# Reading a nanobody interface on a bacterial RES domain protein

The surface this nanobody covers is built from several loops, parts of nearby helices and short stretches of strand. It belongs to a bacterial RES domain-containing protein, and it offers both nonpolar side chains to pack against and backbone groups to hydrogen-bond with.

Target sequence: MPRLWRISNHADLTGRGGLRAGGRWHSRGHPVVYTTQHPAAALLEALVHLELDGSERLPRRFRLLEIEAPDALPTGSLRAASLARNWRDDEQRTRALGDAWLRAGRSALLFVPSAIVPRTRNCLLNPLHGDAARLRIVSAVRYPFDARLFR

Starting nanobody (VHH): DVQLVESGGGLVQAGGSLRLSCAASGFTFSDYVMYWGRQAPGKGREWVSGISPGENYTAYASSVKGRFTISRDNAKNTLYLQMNNLKPEDTALYYCARPNYGPGYGSRYAYWGQGTQVTVSS

Folding the sequences together gives this model.
């Protein structure tokens, strides 16, 4: 199982952010954790979601989480080839697919295509599924954003 | 101290129903995902069901989906499991748990109760 990566203010896998805000693959109210398969992808995902409302100052509390999953952990997958060609522009549809996976509770992990990085997958973690407790944060390094990322 | 105390177990015939309760104390119950788990004689622990802090979202093991319903009352700090259409293979010690999602490198941290016995006879 490849390592999963996330940049977050919180060094936990509770998915509390998903309770307060929806995303591409979930409606507001679902506890869900978005991860990537590479730390560079995690940075890009974080940059896309930063709101520049006069807070372009470097986030000081963000950490790079390295997450380990057992090799035998069951996973789900949505492949880009199985999605409509305009799926990046149809968040109602991607949100409906993610919500269905969360509600069905079939796996703790779902691999989905990245809307930001072509030929790359992200991984959703459902904290409600018992297999989520088998995941482990193996490192949580402070992540000082380079100021040049915000020019 | 975190404490989880289960009740409502007992002996029931196949096809019957039971409702388990779990009283939680020592933490802000409404902030946490909660689980039910079970352990059959001679077997490892098995996850049964989970519920979101806001009560809106649930998940179930395939062996119990459609028969068991998890719920919570955050005002009473209580977790429930309604078990319907019980089968002999549901016989186990049932426990509630706060899952091991704690912050920090290399550590995991979970709390579970002592359990309540459910025995299903044919």

Every structure and outcome here is computed rather than measured, with each effect judged by comparing predicted complexes. Each variant is built on the running best, initially the starting design. Residues are numbered sequentially along each chain, not by an antibody scheme.

## 1. Y35I

Does the Y35I variant bind better or worse than the running best? Far worse, by prediction. The binder's Tyr35, in CDR1, hydrogen-bonds to the backbone of target Pro127 and His129 and rests against Leu128 and Gly130. With isoleucine, the nanobody cannot be placed reliably. A shorter side chain with no hydroxyl cannot make those bonds, which probably explains the loss. Tyr35 stays.

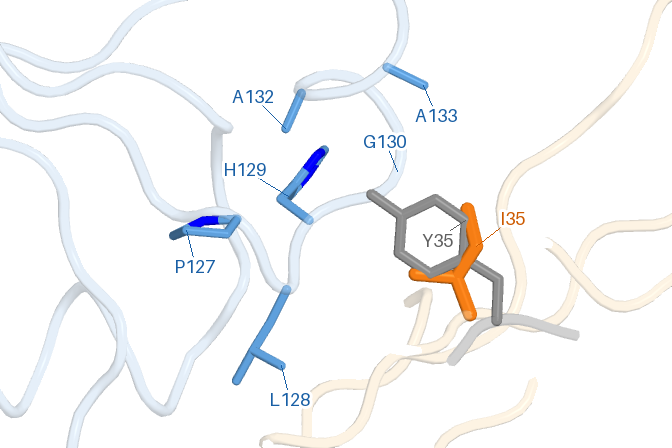
Y35I beside target Pro127 through Gly130, with the old side chain in gray, the new one in orange and target residues in blue. In every panel, a dashed line is a polar contact in that particular model; the description keeps to bonds found in a majority of the models.

## 2. R108W

What does R108W do to affinity? It leaves predicted affinity about unchanged. Arg108 in CDR3 only grazes target Ala133, whereas tryptophan lies against Ala133, Arg134 and Arg136. Binder Gly104 also gains a backbone hydrogen bond with target Ile137, while binder Tyr101 stops packing against target Pro127. These changes may offset each other, and the edit is not kept.

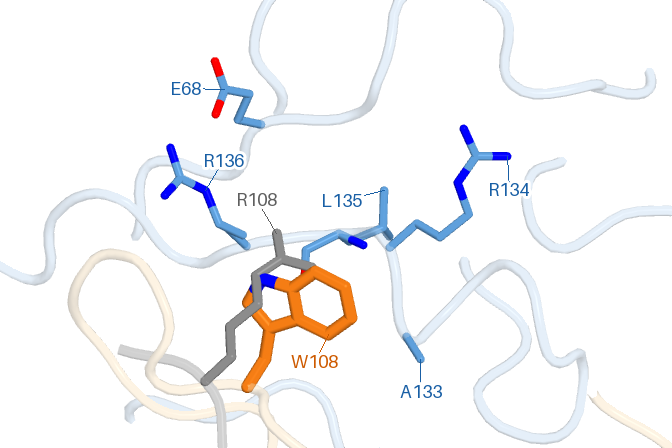
R108W near target Ala133, Arg134 and Arg136.

## 3. I51W and Y105F

Do I51W and Y105F together push affinity up or down? Far down, in the prediction, so neither is kept. Ile51 in CDR2 scarcely reaches target Leu128, while Tyr105 in CDR3 packs against target Val138 and hydrogen-bonds to its backbone. The variant has no dependable binding arrangement. Phenylalanine lacks tyrosine's hydroxyl and a bulky tryptophan might distort CDR2, but their effects cannot be separated.

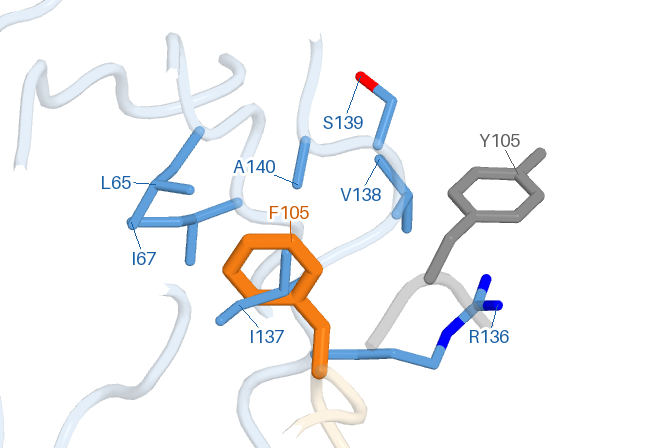
Y105F near target Ile137, Val138 and Ser139, with the variant laid onto the earlier design's pose.

## 4. P53A

Where does the P53A variant land relative to the running best? Below it in predicted binding. Pro53 in CDR2 sits against target Leu19, and with alanine the nanobody's placement becomes uncertain. Proline offers a nonpolar ring and restricts the backbone, and either property could matter here. Pro53 remains.

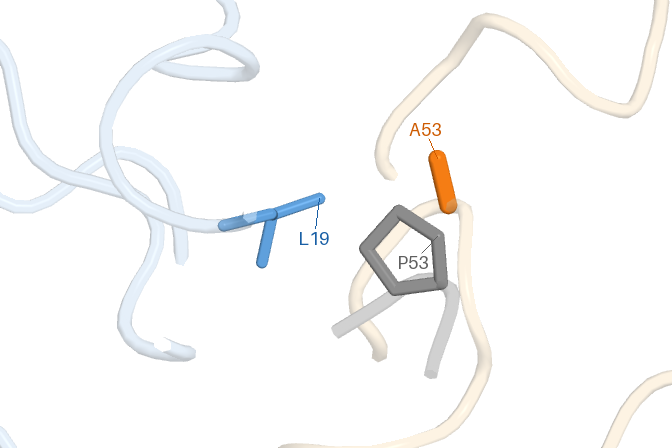
P53A beside target Leu19.

## 5. Y35T

Is the Y35T variant worse at binding than the running best? Yes, it is predicted to be far worse, and it is dropped. No trustworthy complex emerges to replace the one in which binder Tyr35 bonds to target Pro127 and His129. Threonine does have a hydroxyl, but probably holds it too close to the binder's backbone to span the gap.

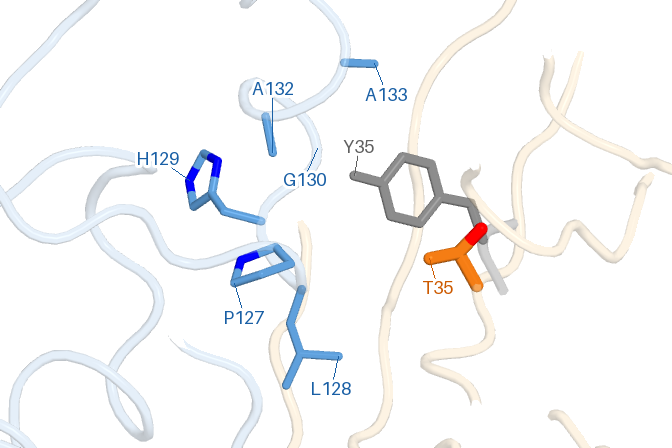
Y35T with target Pro127, Leu128, His129 and Gly130.

## 6. V33I

Would the V33I variant bind better or worse? Better: predicted binding improves. Val33 in CDR1 contacts target Leu128, and isoleucine, one carbon larger, reaches Pro127 as well. It plausibly fills the space over this nonpolar pair more fully. Elsewhere, the backbone of binder Asp31 gains a hydrogen bond to target Arg16, and binder Tyr101 loses its packing against target Pro127. V33I is carried forward.

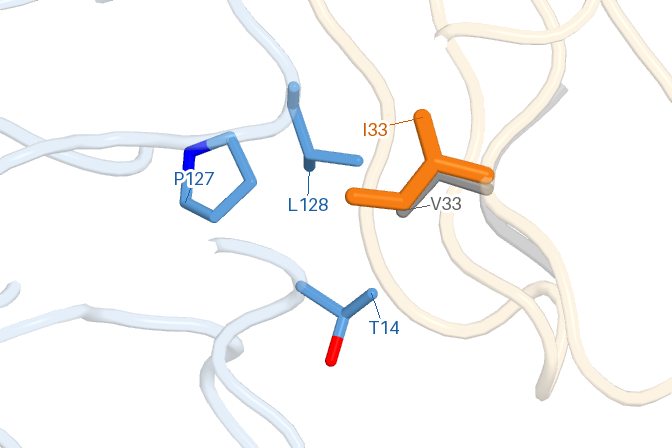
V33I beside target Thr14, Pro127 and Leu128.

## 7. Y57D and G104E

What do Y57D and G104E do to affinity? They lower predicted affinity sharply and are left behind. Tyr57 in CDR2 lies across target Gly29, His30 and Pro31, and Gly104 in CDR3 shares a backbone hydrogen bond with target Ile137. The doubly edited nanobody finds no reliable position. Losing the ring, losing glycine's flexibility or adding negative charge could each contribute.

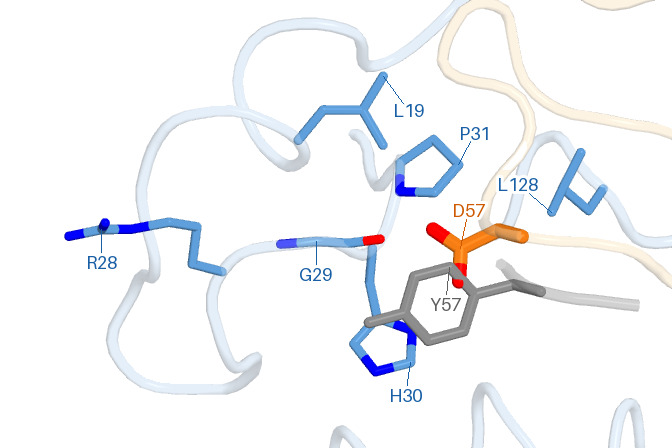
Y57D near target Gly29, His30 and Pro31.

## 8. Y109W

Does Y109W move affinity up or down? Neither direction, the prediction suggests. Tyr109 in CDR3 makes no consistent contact with the target, and neither does tryptophan. A larger ring presumably adds little without a surface to rest on, so the running best is unchanged.

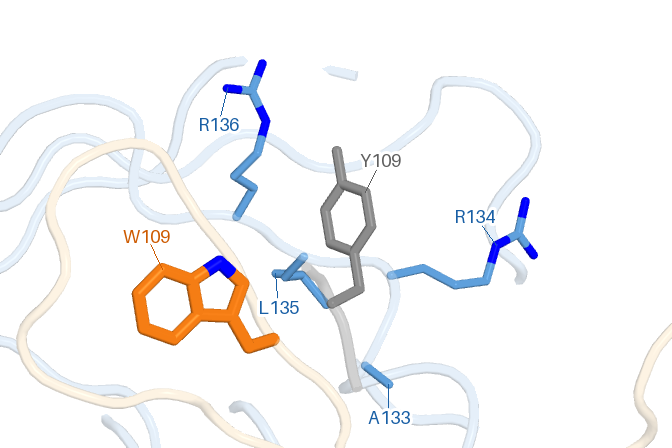
Y109W with target Ala133 through Arg136.

## 9. Y35S

Where does Y35S land against the running best? Below it in modelled binding, so tyrosine stays. Serine has no lasting target contact, giving up tyrosine's hold on target Pro127 through Gly130. Binder Tyr101 gains a backbone hydrogen bond with target Leu13, apparently too little to compensate. As with threonine, a hydroxyl seems insufficient without the ring's reach and packing surface.

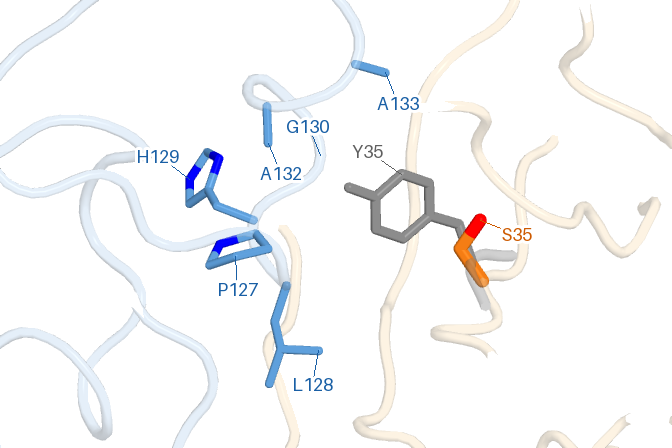
Y35S near target Pro127, Leu128, His129 and Gly130.

## 10. G50L and Y57G

Is the variant with G50L and Y57G a weaker binder? Yes, much weaker by prediction, and both edits are discarded. In CDR2, Gly50 just brushes target Leu128, while Tyr57 covers target Gly29 through Pro31. The edited complex is too uncertain to read contacts from. Leucine may crowd a tight space and glycine removes the aromatic surface, but neither can be blamed alone.

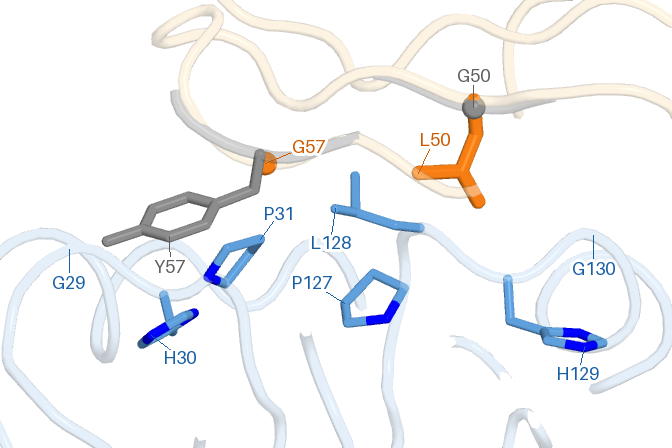
G50L and Y57G near target His30, Pro31 and Leu128, with the variant laid onto the earlier design's pose.

## 11. T58Y

Does the T58Y variant bind better or worse? Neither, as predicted binding is about the same. Thr58 in CDR2 skims target Arg103 and Leu128, and tyrosine only skims Leu128. Binder Tyr109 picks up a contact with target Ala133, without evident benefit. Position 58 appears peripheral, and the edit is not retained.

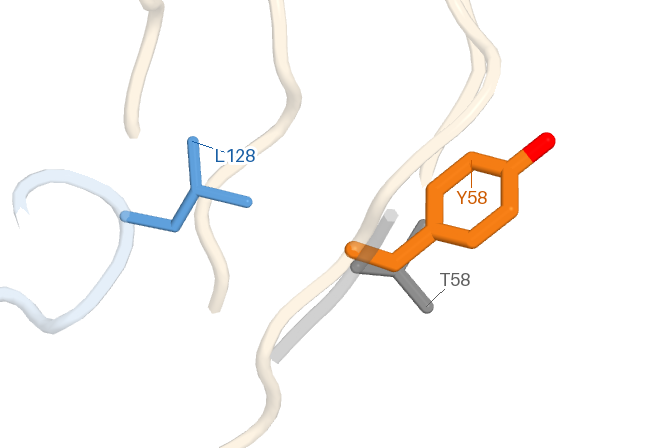
T58Y beside target Leu128.

## 12. S52Q and Y57S

What happens to affinity with S52Q and Y57S? Computed affinity falls steeply, so the running best stands. In CDR2, Ser52 sits against target Leu128 and Tyr57 against the target loop around His30. The variant yields no convincing placement. Glutamine may be too long for its site, or serine too small to replace the ring, or both.

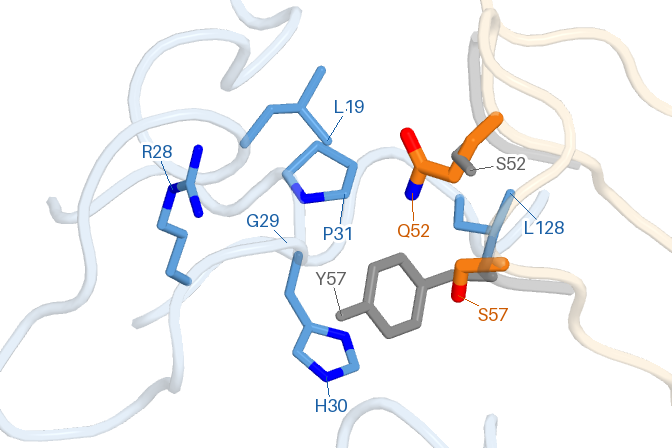
S52Q and Y57S with target Gly29, His30, Pro31 and Leu128.

## 13. A59Y

Does A59Y push affinity up or down? Down, as modelled. Ala59 in CDR2 touches target Leu128. Tyrosine keeps that contact, adds packing against target His30, Leu102 and Gly105, and hydrogen-bonds to His30, Asn126 and the Leu102 backbone.

However, binder Tyr35 loses its packing against target Leu128 and Gly130, and binder Asp31 loses its bond to target Arg16. The larger residue seems to win its contacts by unsettling more valuable ones. Alanine stays.

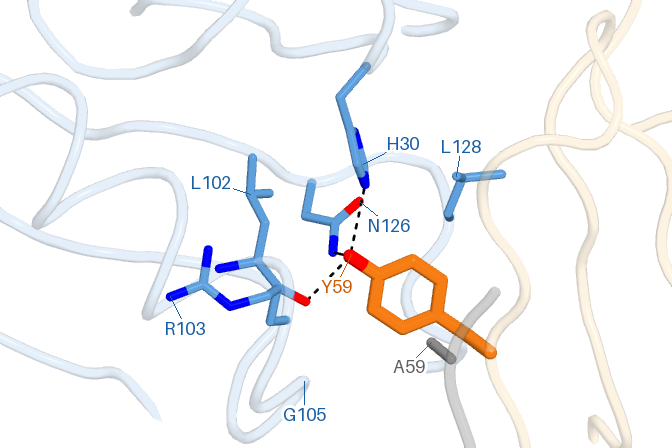
A59Y among target His30, Leu102, Asn126 and Leu128.

## 14. P103G and G104R

Where does the variant with P103G and G104R land? Above the running best in predicted binding, and both CDR3 edits are carried forward. Previously, binder Pro103 packed against target Ala11 and binder Gly104 bonded to the backbone of target Ile137. Both new residues only graze Ile137, and the arginine also brushes target Ala140.

Those direct contacts do not explain the gain. The loop may instead settle differently, since binder Tyr101 gains packing against target Pro127 and Ala133, and binder Ser107 against target Arg136. The credit belongs to the pair.

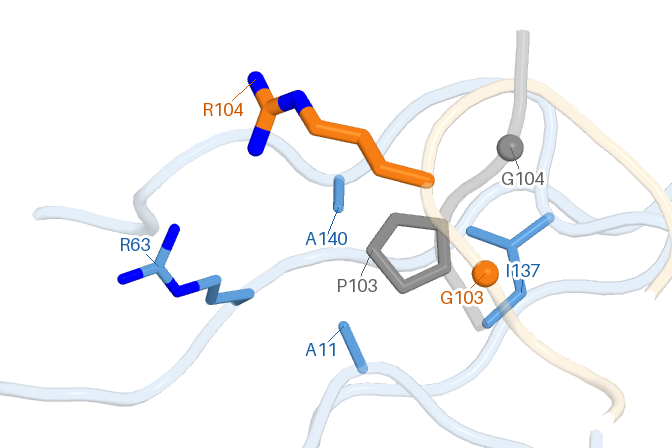
P103G and G104R near target Ala11, Ile137 and Ala140.

## 15. Y101L

Is the Y101L variant worse at binding? No, it is predicted to be far better, and it becomes the running best. Tyr101 in CDR3 contacts target Leu13, Thr14, Pro127 and Ala133 and bonds to the Pro127 backbone. Leucine gives up Pro127, adds Ala132 and forms a backbone-to-backbone hydrogen bond with Leu13. Its smaller nonpolar side chain may let the loop nestle closer.

Binder Arg108 also comes to rest against target Arg134, despite their like charges, while binder Ser107 leaves target Arg136.

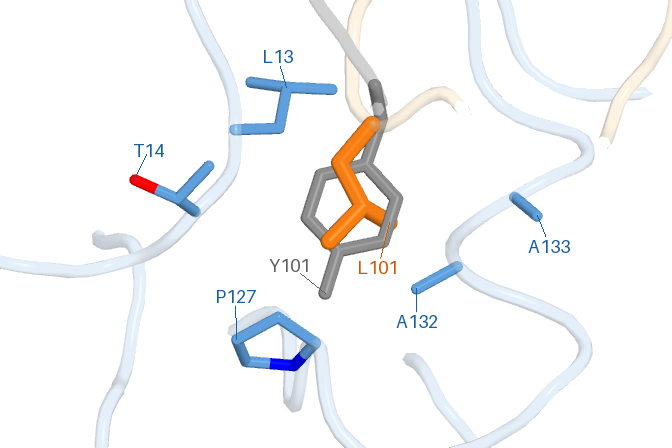
Y101L among target Leu13, Thr14, Pro127, Ala132 and Ala133.

## 16. L101V

Does the L101V variant bind better or worse? Worse: predicted binding drops. Valine at this CDR3 position still touches target Leu13 and Ala132, but loses Thr14, Ala133 and the backbone bond with Leu13. Binder Gly102 gains a backbone bond with target Leu135, which seems not to make up the difference. Valine is probably too short to fill the site, so leucine stays.

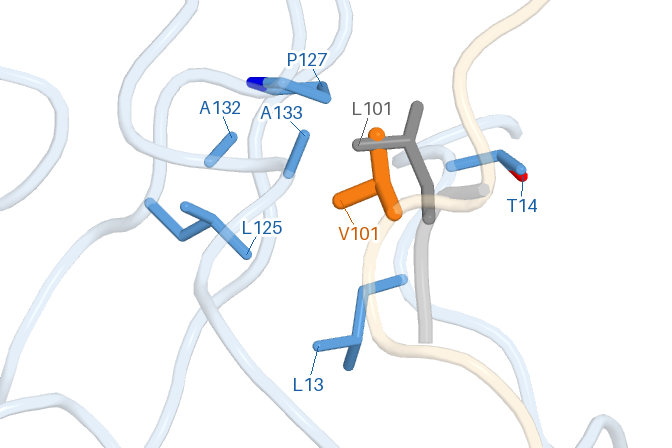
L101V with target Leu13, Thr14, Ala132 and Ala133.

## What this target wants from a binder

The best design overall combines V33I, Y101L, P103G and G104R. It is predicted to bind far better than the start, with a confidently modelled interface.

Final sequence: DVQLVESGGGLVQAGGSLRLSCAASGFTFSDYIMYWGRQAPGKGREWVSGISPGENYTAYASSVKGRFTISRDNAKNTLYLQMNNLKPEDTALYYCARPNLGGRYGSRYAYWGQGTQVTVSS

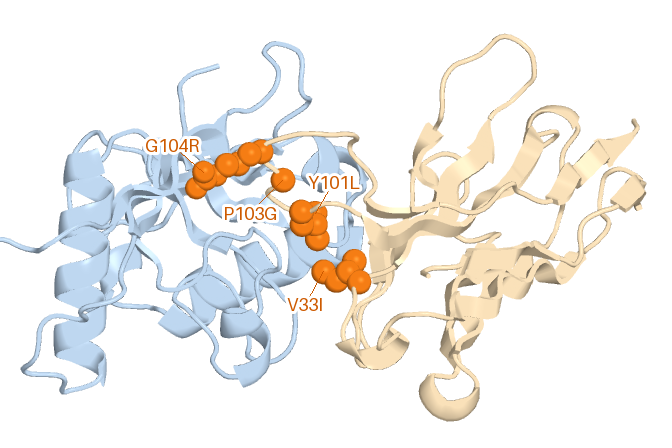
The whole final complex, with the target in pale blue, the binder in pale orange and side chains that differ from the start as orange spheres.

The predictions favor a close fit around the target's Pro127 through Gly130. On the binder, that means isoleucine over valine at 33 and tyrosine at 35, long enough to reach the target backbone. Binder Trp47, Ser52 and a small Ala59 complete this patch, and proline is preferred to alanine at 53. Keeping the binder's Tyr57 over target Gly29 and His30 also looks prudent, although it is only ever replaced alongside another edit.

In CDR3, the predictions favor leucine over tyrosine or valine at 101, between target Leu13 and the helix bearing Ala132 and Ala133. They also favor binder Gly103 and Arg104 as a pair.

The changes to avoid are shortening binder residue 35 and putting a bulky ring at 59. Larger aromatics at 58, 108 and 109 bring no predicted benefit. On this surface, the predictions reward side chains sized to their sites more than added contacts alone.